Engineer: The target is a DsrE family protein from Hyphomicrobiales, possibly a single domain of it.

Target sequence: MRRLVGVLAIGLTWLATIGFAHAQDARYGKVKVVYHLNGDGAPDAKGYMQAMRNIRNHIDAVGKGNADVKVVMHGDGLGILKVAKTNLGLQGEVADLKSTHKVQFVVCKNTLTQRKIDPDKDLFDVVGEDVVPSGVAELSYLQTKGYTYIKP

Starting minibinder: SSRYDRELRKLQRQERRLRRRLDDNKKFSRAVRRKREEFERRGDPKSRAQVAQLRKIEAALRRLRNALRQDIRQIQRDIREVERERRRAS

Predicted starting complex, target first:
Amino acid sequence: MRRLVGVLAIGLTWLATIGFAHAQDARYGKVKVVYHLNGDGAPDAKGYMQAMRNIRNHIDAVGKGNADVKVVMHGDGLGILKVAKTNLGLQGEVADLKSTHKVQFVVCKNTLTQRKIDPDKDLFDVVGEDVVPSGVAELSYLQTKGYTYIKP
Amino acid sequence: SSRYDRELRKLQRQERRLRRRLDDNKKFSRAVRRKREEFERRGDPKSRAQVAQLRKIEAALRRLRNALRQDIRQIQRDIREVERERRRAS
């Protein structure tokens, strides 16, 4: 968003006069994080639901607007978007994370090819811009851009 | 082809993919609504709890649909700008 953070950063010289409280600092600050999904979500998509809950809890703890979150899916992990087409609970969680929390769901092209998955037909809410050449290469690349890595 | 023609083809492909995603969202939303209406007709306490969850899902799909509409409008503006630039360069 705008440079409001930069304006507030002058406040240290003003703490005594403006009453600016150091307690306004967030413990976690602004973060960039990539979640690595490669599991099948067993049993009955409960593993997928747990992963979505972990991401939501992370965003809630950091504060809305303070987390740039990407979810990189490869291997069995693409199943989350396949299952979300029919599992309404999972569909709702994915849709909410994407819309309210701006979470990006990143799809591995190698997995699409190996498993003959058509992302337009088989996966929930994927466009070509969500597809990267390799999920593991994307995980490596994002870490060079300051994204911390989490395997939920 | 020219730089402008390549950019227009890229934007047009992006628009078609977003419109497909919008159509799929509408289909998903209708399916959730139909399921919610089924549980509303039942009326028992377990069905009422499911209605509440289905309403949340519908709201999330609607927010995603609104974001898709905004993205489509932006792509349309980008297409018009590239077309204008191409006319000025010709």

Analyst: All structures and effects on binding here are a model's predictions, presumably reasonable guesses, and none is measured.

Engineer: If the binder takes F28S and A60Y, what outcome would you anticipate?

Analyst: A large predicted decline, with no reliable pose. In the starting binder, F28 on helix 1 rests against the target's K85, Q91 and F124, and A60 on helix 2 against its A95 and D96. Serine gives up a broad nonpolar surface and tyrosine may crowd the target's helix, but the two effects can't be separated.

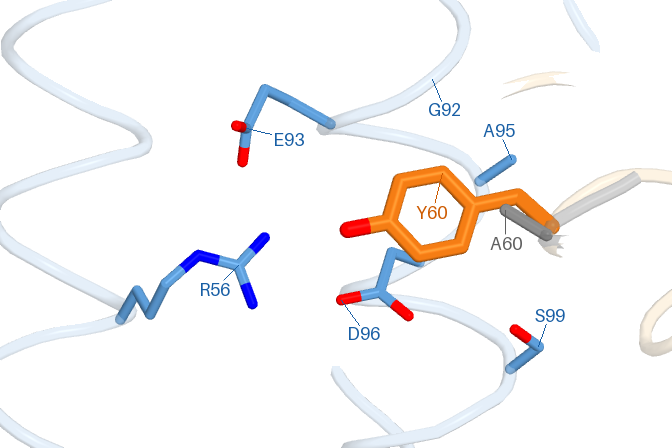
A60Y overlaid on the earlier pose near target G92, E93, A95 and D96, with the old side chain gray, the new one orange and target residues blue. Only one of the repeated predictions is pictured each time, with dashes for its possible hydrogen bonds; the description keeps to bonds found in a majority of the models.

Engineer: Do R20K and L61P favour binding or disfavour it?

Analyst: They strongly disfavour it in the prediction, and the binder has no convincing placement. Its R20 forms a salt bridge with target D120, and its L61 touches target F124. Lysine keeps the charge with less reach, while proline lacks a backbone NH and could disrupt helix 2.

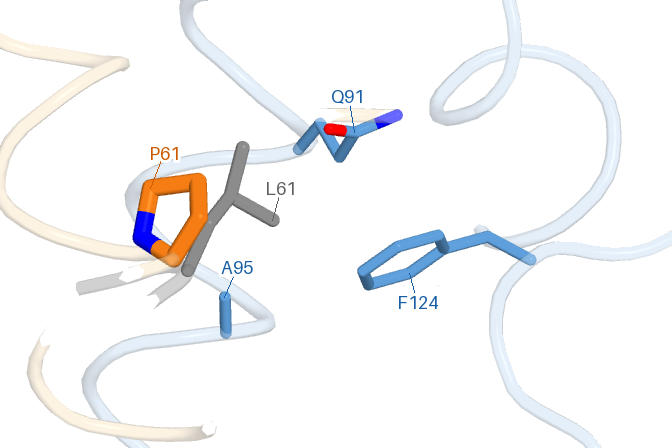
L61P beside target Q91, A95 and F124.

Engineer: Do F28S and V32E impair binding?

Analyst: Yes, predicted binding is badly impaired, and the binder shifts. F28 gives up its patch on the target, and V32 its faint contact with target L88 and Q91. The new S28 and E32 hydrogen-bond to target T100 and S99 respectively, while the binder's R20 and R21 lose their salt bridges to D120 and D125. The new bonds apparently don't repay what is lost.

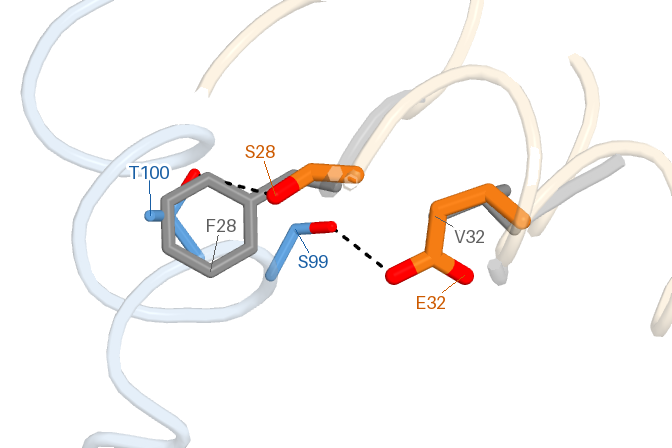
F28S and V32E near target S99 and T100, with the old binder overlaid on the new pose.

Engineer: Are R20H, V32A, L61Y and L68F together harmful or helpful?

Analyst: Very harmful, the model suggests, and it finds no dependable pose. Histidine is shorter than arginine and mostly neutral, so it is a poor partner for target D120. Tyrosine adds bulk beside target F124. The binder's V32 and L68 only graze the target, and no single mutation can be blamed.

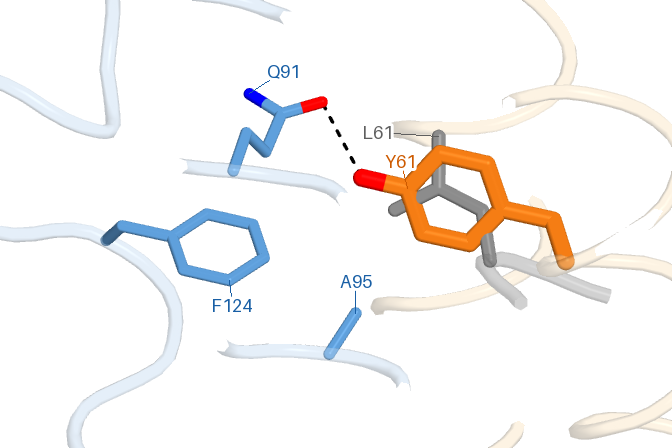
L61Y beside target Q91, A95 and F124.

Engineer: What would you expect from L54Y, L61I, R63K and L68F?

Analyst: A steep predicted decline, with the pose uncertain. The binder's R63 makes a salt bridge with target D96 and a hydrogen bond with T100, a double role that lysine's single amino group may struggle to fill. Isoleucine changes the shape facing target F124, and the new rings at binder positions 54 and 68 enlarge residues that only brush target L88 and D125.

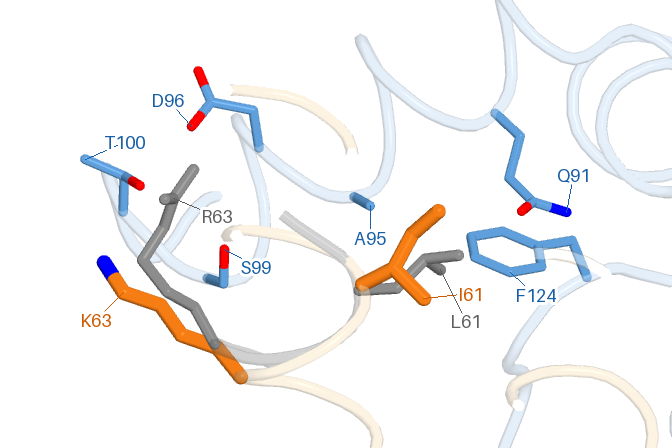
R63K and L61I near target Q91, D96, T100 and F124.

Engineer: Is binding favoured or disfavoured by D24N, F28L, K35E and R63H?

Analyst: Heavily disfavoured, as modelled, with no trustworthy pose. Histidine probably can't reproduce R63's link to target D96, and leucine offers the F124 patch less surface than F28. The other mutations alter charges at the fringe, near target D120 and L88.

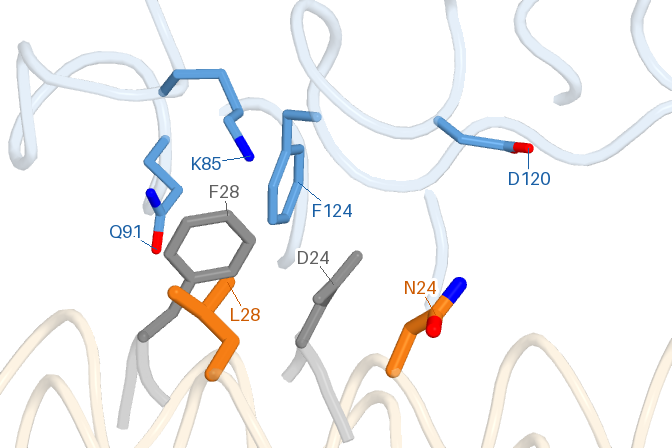
F28L and D24N near target K85, Q91, D120 and F124.

Engineer: Would R21F, F28Y, I57M and L64Y impair binding?

Analyst: Yes, severely in the prediction, and the binder finds no settled position. Its R21 lies along target V127 and pairs with D125 and D130, salt bridges that phenylalanine cannot make. Its L64 fits against target A95, K98 and S99, where tyrosine may be too large. F28Y and I57M also alter the surface facing the target's helix around Q91 and G92. The starting binder remains the best design so far.

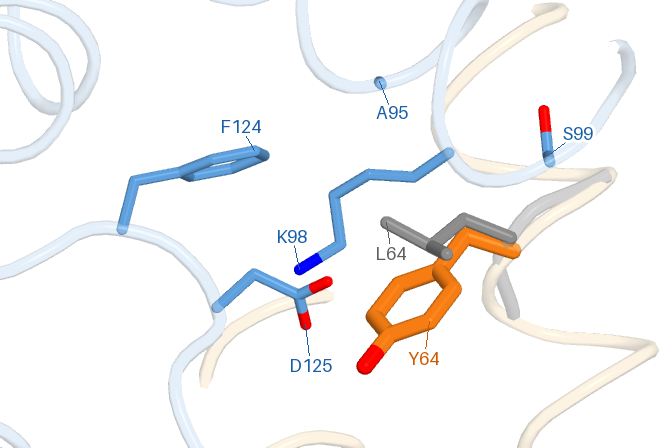
L64Y overlaid on the earlier pose near target A95, K98, S99 and F124.

Engineer: Are R17D and E40D harmful or helpful?

Analyst: Helpful, according to the prediction, and both carry forward in the best design so far. On helix 1, R17 only skims target V127 and G128, whereas D17 packs against V127. Binder position 40 has no lasting contact either way. The contacts don't really explain the gain: D17 sits near the like-charged target E129, and the binder loses R21's bridge to D130 and L64's contact with K98.

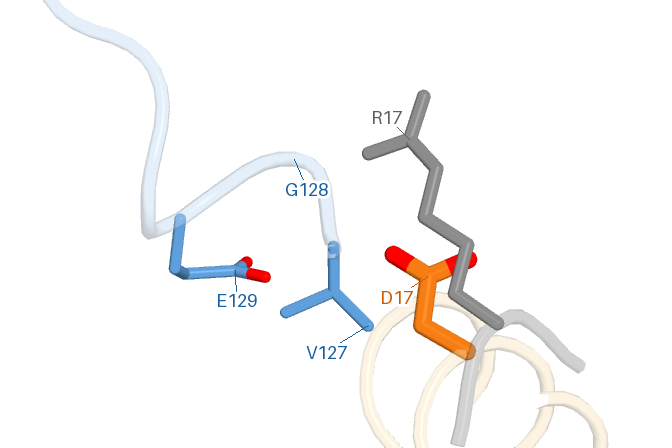
R17D beside target V127, G128 and E129.

Engineer: If D17Q and K35L go into that design, what do you anticipate?

Analyst: A predicted decline, so neither is kept. The binder's Q17 stays against target V127 and removes the like charge near E129, which looks harmless. However, K35 packs against target L88 in the best design so far, and L35 hardly reaches it. The binder's R20 also loses its packing against D120. Those losses may account for the result.

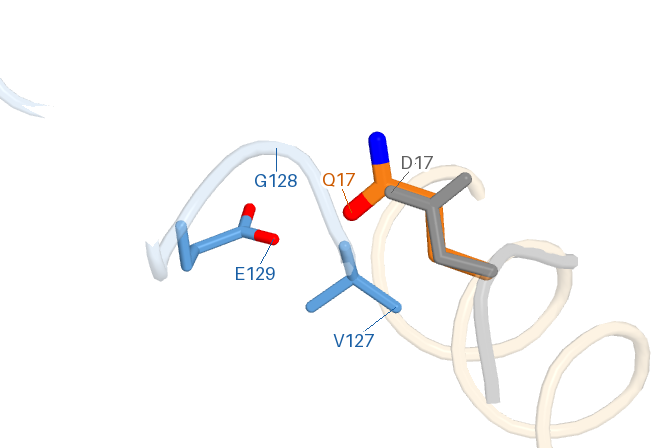
D17Q beside target V127, G128 and E129.

Engineer: Do R20Y, A60M, L61A and R63Y favour binding or disfavour it?

Analyst: They disfavour it sharply in the model, leaving no credible pose. The tyrosines remove the positive partners of target D120 and D96. Alanine is probably too short to keep L61's contacts with target Q91 and F124, and methionine adds nonpolar bulk beside the acidic D96.

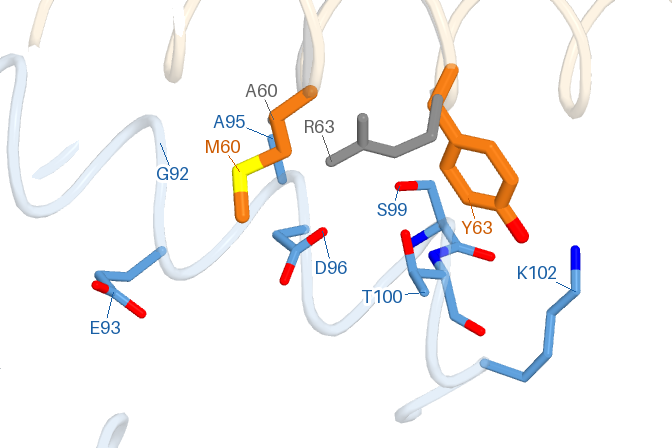
A60M and R63Y overlaid on the earlier pose near target E93, A95, D96 and T100.

Engineer: Is binding impaired by Q14L, R20P, A60Q and L64V?

Analyst: Yes, greatly, by prediction, and the placement is unresolved. Leucine can't make Q14's hydrogen bond to target E129, and proline both removes the bridge to D120 and may bend helix 1. Valine shortens the reach to target A95 and S99. With all that changed, little can be said about A60Q itself.

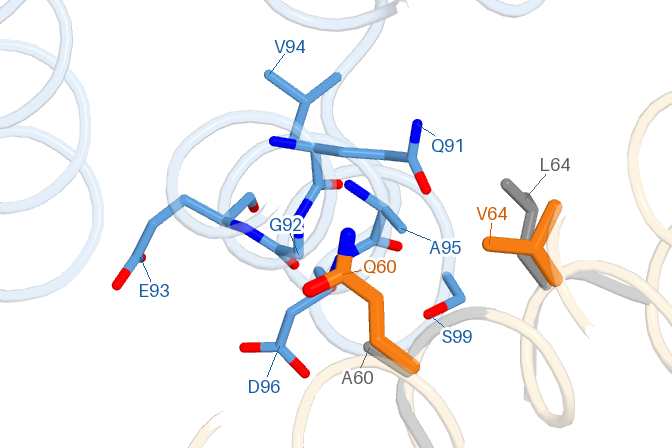
A60Q and L64V overlaid on the earlier pose near target G92, E93, A95, D96 and S99.

Engineer: Are A31H, I57V, A59G and R88A harmful or helpful?

Analyst: Helpful, in the model's view, and all are carried into the best design so far. The binder's H31 reaches target L88, with which A31 has no steady contact. V57 keeps I57's contact with target G92 but lets go of L88, which the binder's L54 now packs against. Binder positions 59 and 88 make no stable contact before or after. Rearranged packing around target L88 is a plausible cause, though no mutation is isolated.

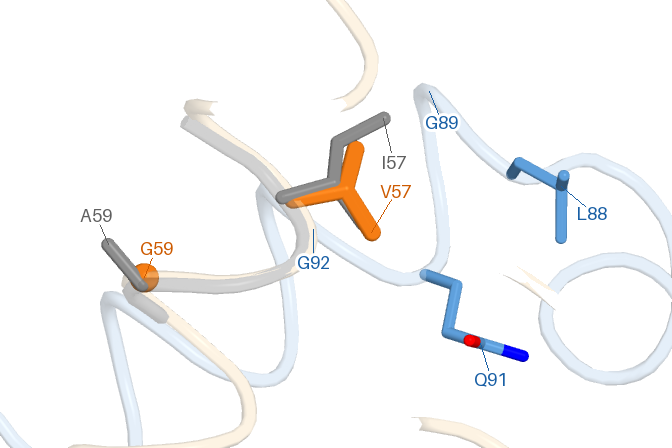
I57V and A59G near target L88, G89, Q91 and G92.

Engineer: What outcome would you expect from R21P and R63E?

Analyst: A large predicted decline, without a reliable pose. Proline removes R21's salt bridge to target D125 and likely strains helix 1. Glutamate replaces R63's attraction to target D96 with a like charge. Either could be enough.

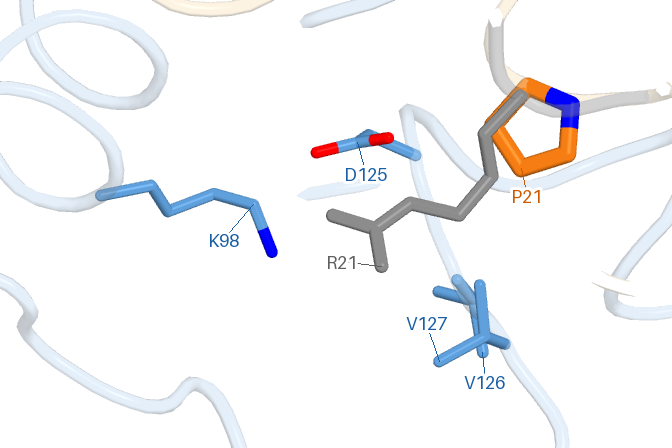
R21P near target K98, D125, V126 and V127.

Engineer: Do R20N, H31K, R63F and L64F favour or disfavour binding?

Analyst: They are predicted to disfavour it strongly, and no clear pose emerges. By now the binder's R20 hydrogen-bonds to the backbone of target V126 as well as pairing with D120, a span that asparagine is unlikely to cover. The phenylalanines remove the bridge to target D96 and may crowd A95 and S99, while lysine replaces the ring against L88.

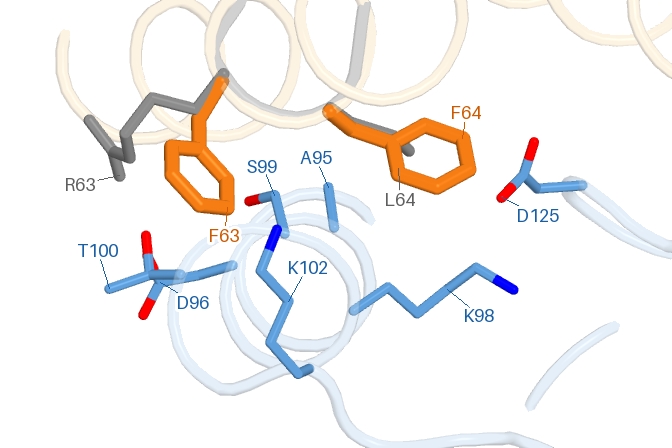
L64F and R63F overlaid on the earlier pose near target A95, D96, S99 and T100.

Engineer: Do H31Q, L54R, L61Q and L64M impair binding?

Analyst: Yes, the computed loss is large and the pose doubtful. The binder's H31 and L54 both touch target L88, and flexible polar replacements may cover that leucine poorly. Glutamine and methionine are also more mobile than the leucines facing target F124 and A95. Leaving the salt-bridging arginines alone is apparently not enough.

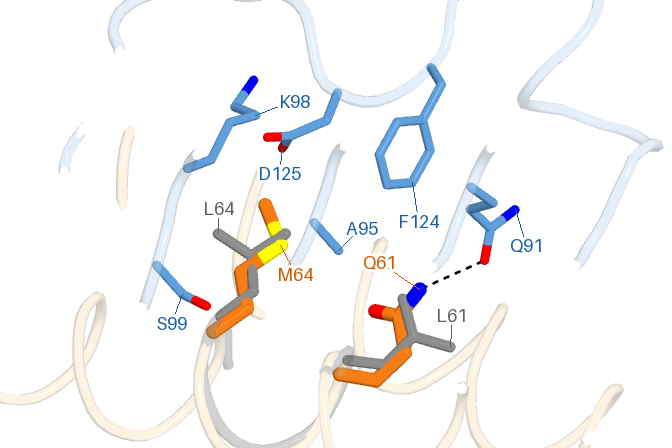
L64M and L61Q near target Q91, A95, S99 and F124.

Engineer: Are D17Q, F28T, A60Q and L61H harmful or helpful?

Analyst: Helpful, as predicted, and all are kept. The binder's Q17 stays on target V127 and trades charge repulsion with E129 for packing and a hydrogen bond to its backbone. Q60 keeps A60's contacts with target G92 and D96, loses A95, and hydrogen-bonds to E93. H61 packs against target Q91 and F124 as leucine does, and adds a hydrogen bond to Q91. T28 abandons F28's patch, only grazing Q91.

Elsewhere, the binder's K56 gains a salt bridge to target E93, V57 regains L88 and A67 meets S99, while H31 leaves L88. The added polar bonds may offset the lost ring. D17Q and A60Q also occur in poorer variants, so the credit belongs to the combination.

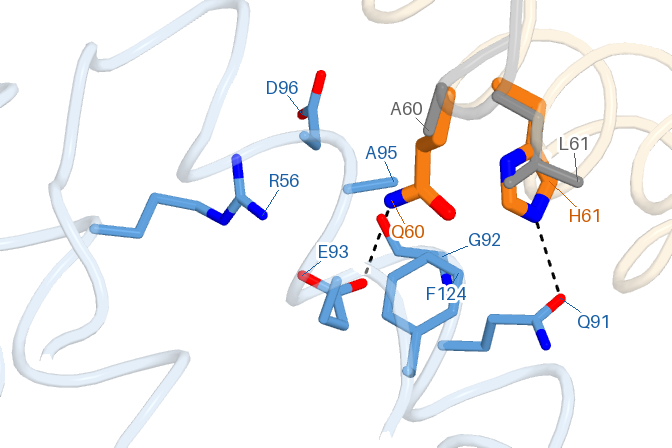
A60Q and L61H near target Q91, G92, E93, D96 and F124.

Engineer: Which design is best overall?

Analyst: That one, with a confidently modelled interface and far better predicted binding than the start. It carries R17Q, F28T, A31H, E40D, I57V, A59G, A60Q, L61H and R88A.

Final sequence: SSRYDRELRKLQRQERQLRRRLDDNKKTSRHVRRKREEFDRRGDPKSRAQVAQLRKVEGQHRRLRNALRQDIRQIQRDIREVERERRAAS

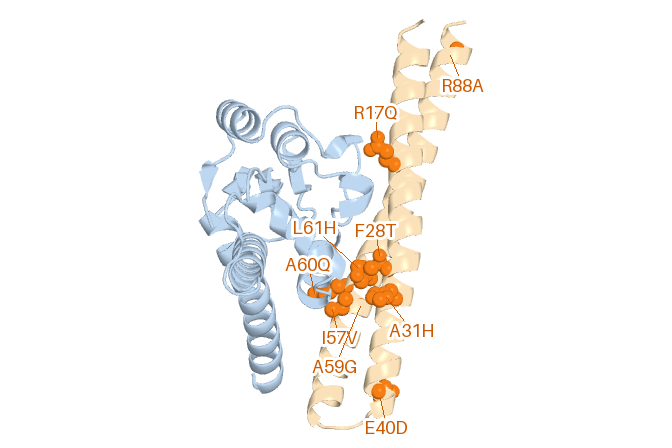
The final complex, with the target pale blue, the binder pale orange and side chains that differ from the start as orange spheres.

Engineer: What does this target want from a binder?

Analyst: The predictions favour arginines at binder positions 20, 21 and 63, paired with target D120, D125 and D96, and a lysine at 56 for E93. They favour glutamines at binder positions 14, 17 and 60 and histidine at 61, which hydrogen-bond to target E129, E93 and Q91, with the histidine also covering F124. Modest nonpolar side chains at binder positions 32, 54, 57, 64 and 67 suit the target's helical surface from L88 to S99, and an aromatic ring at 28 is dispensable in the final combination.

The things to avoid appear to be prolines in the helices, large rings at binder positions 60 and 64, and replacing L64 or those arginines. Every variant with such a change fares far worse in the predictions, though always with other mutations alongside.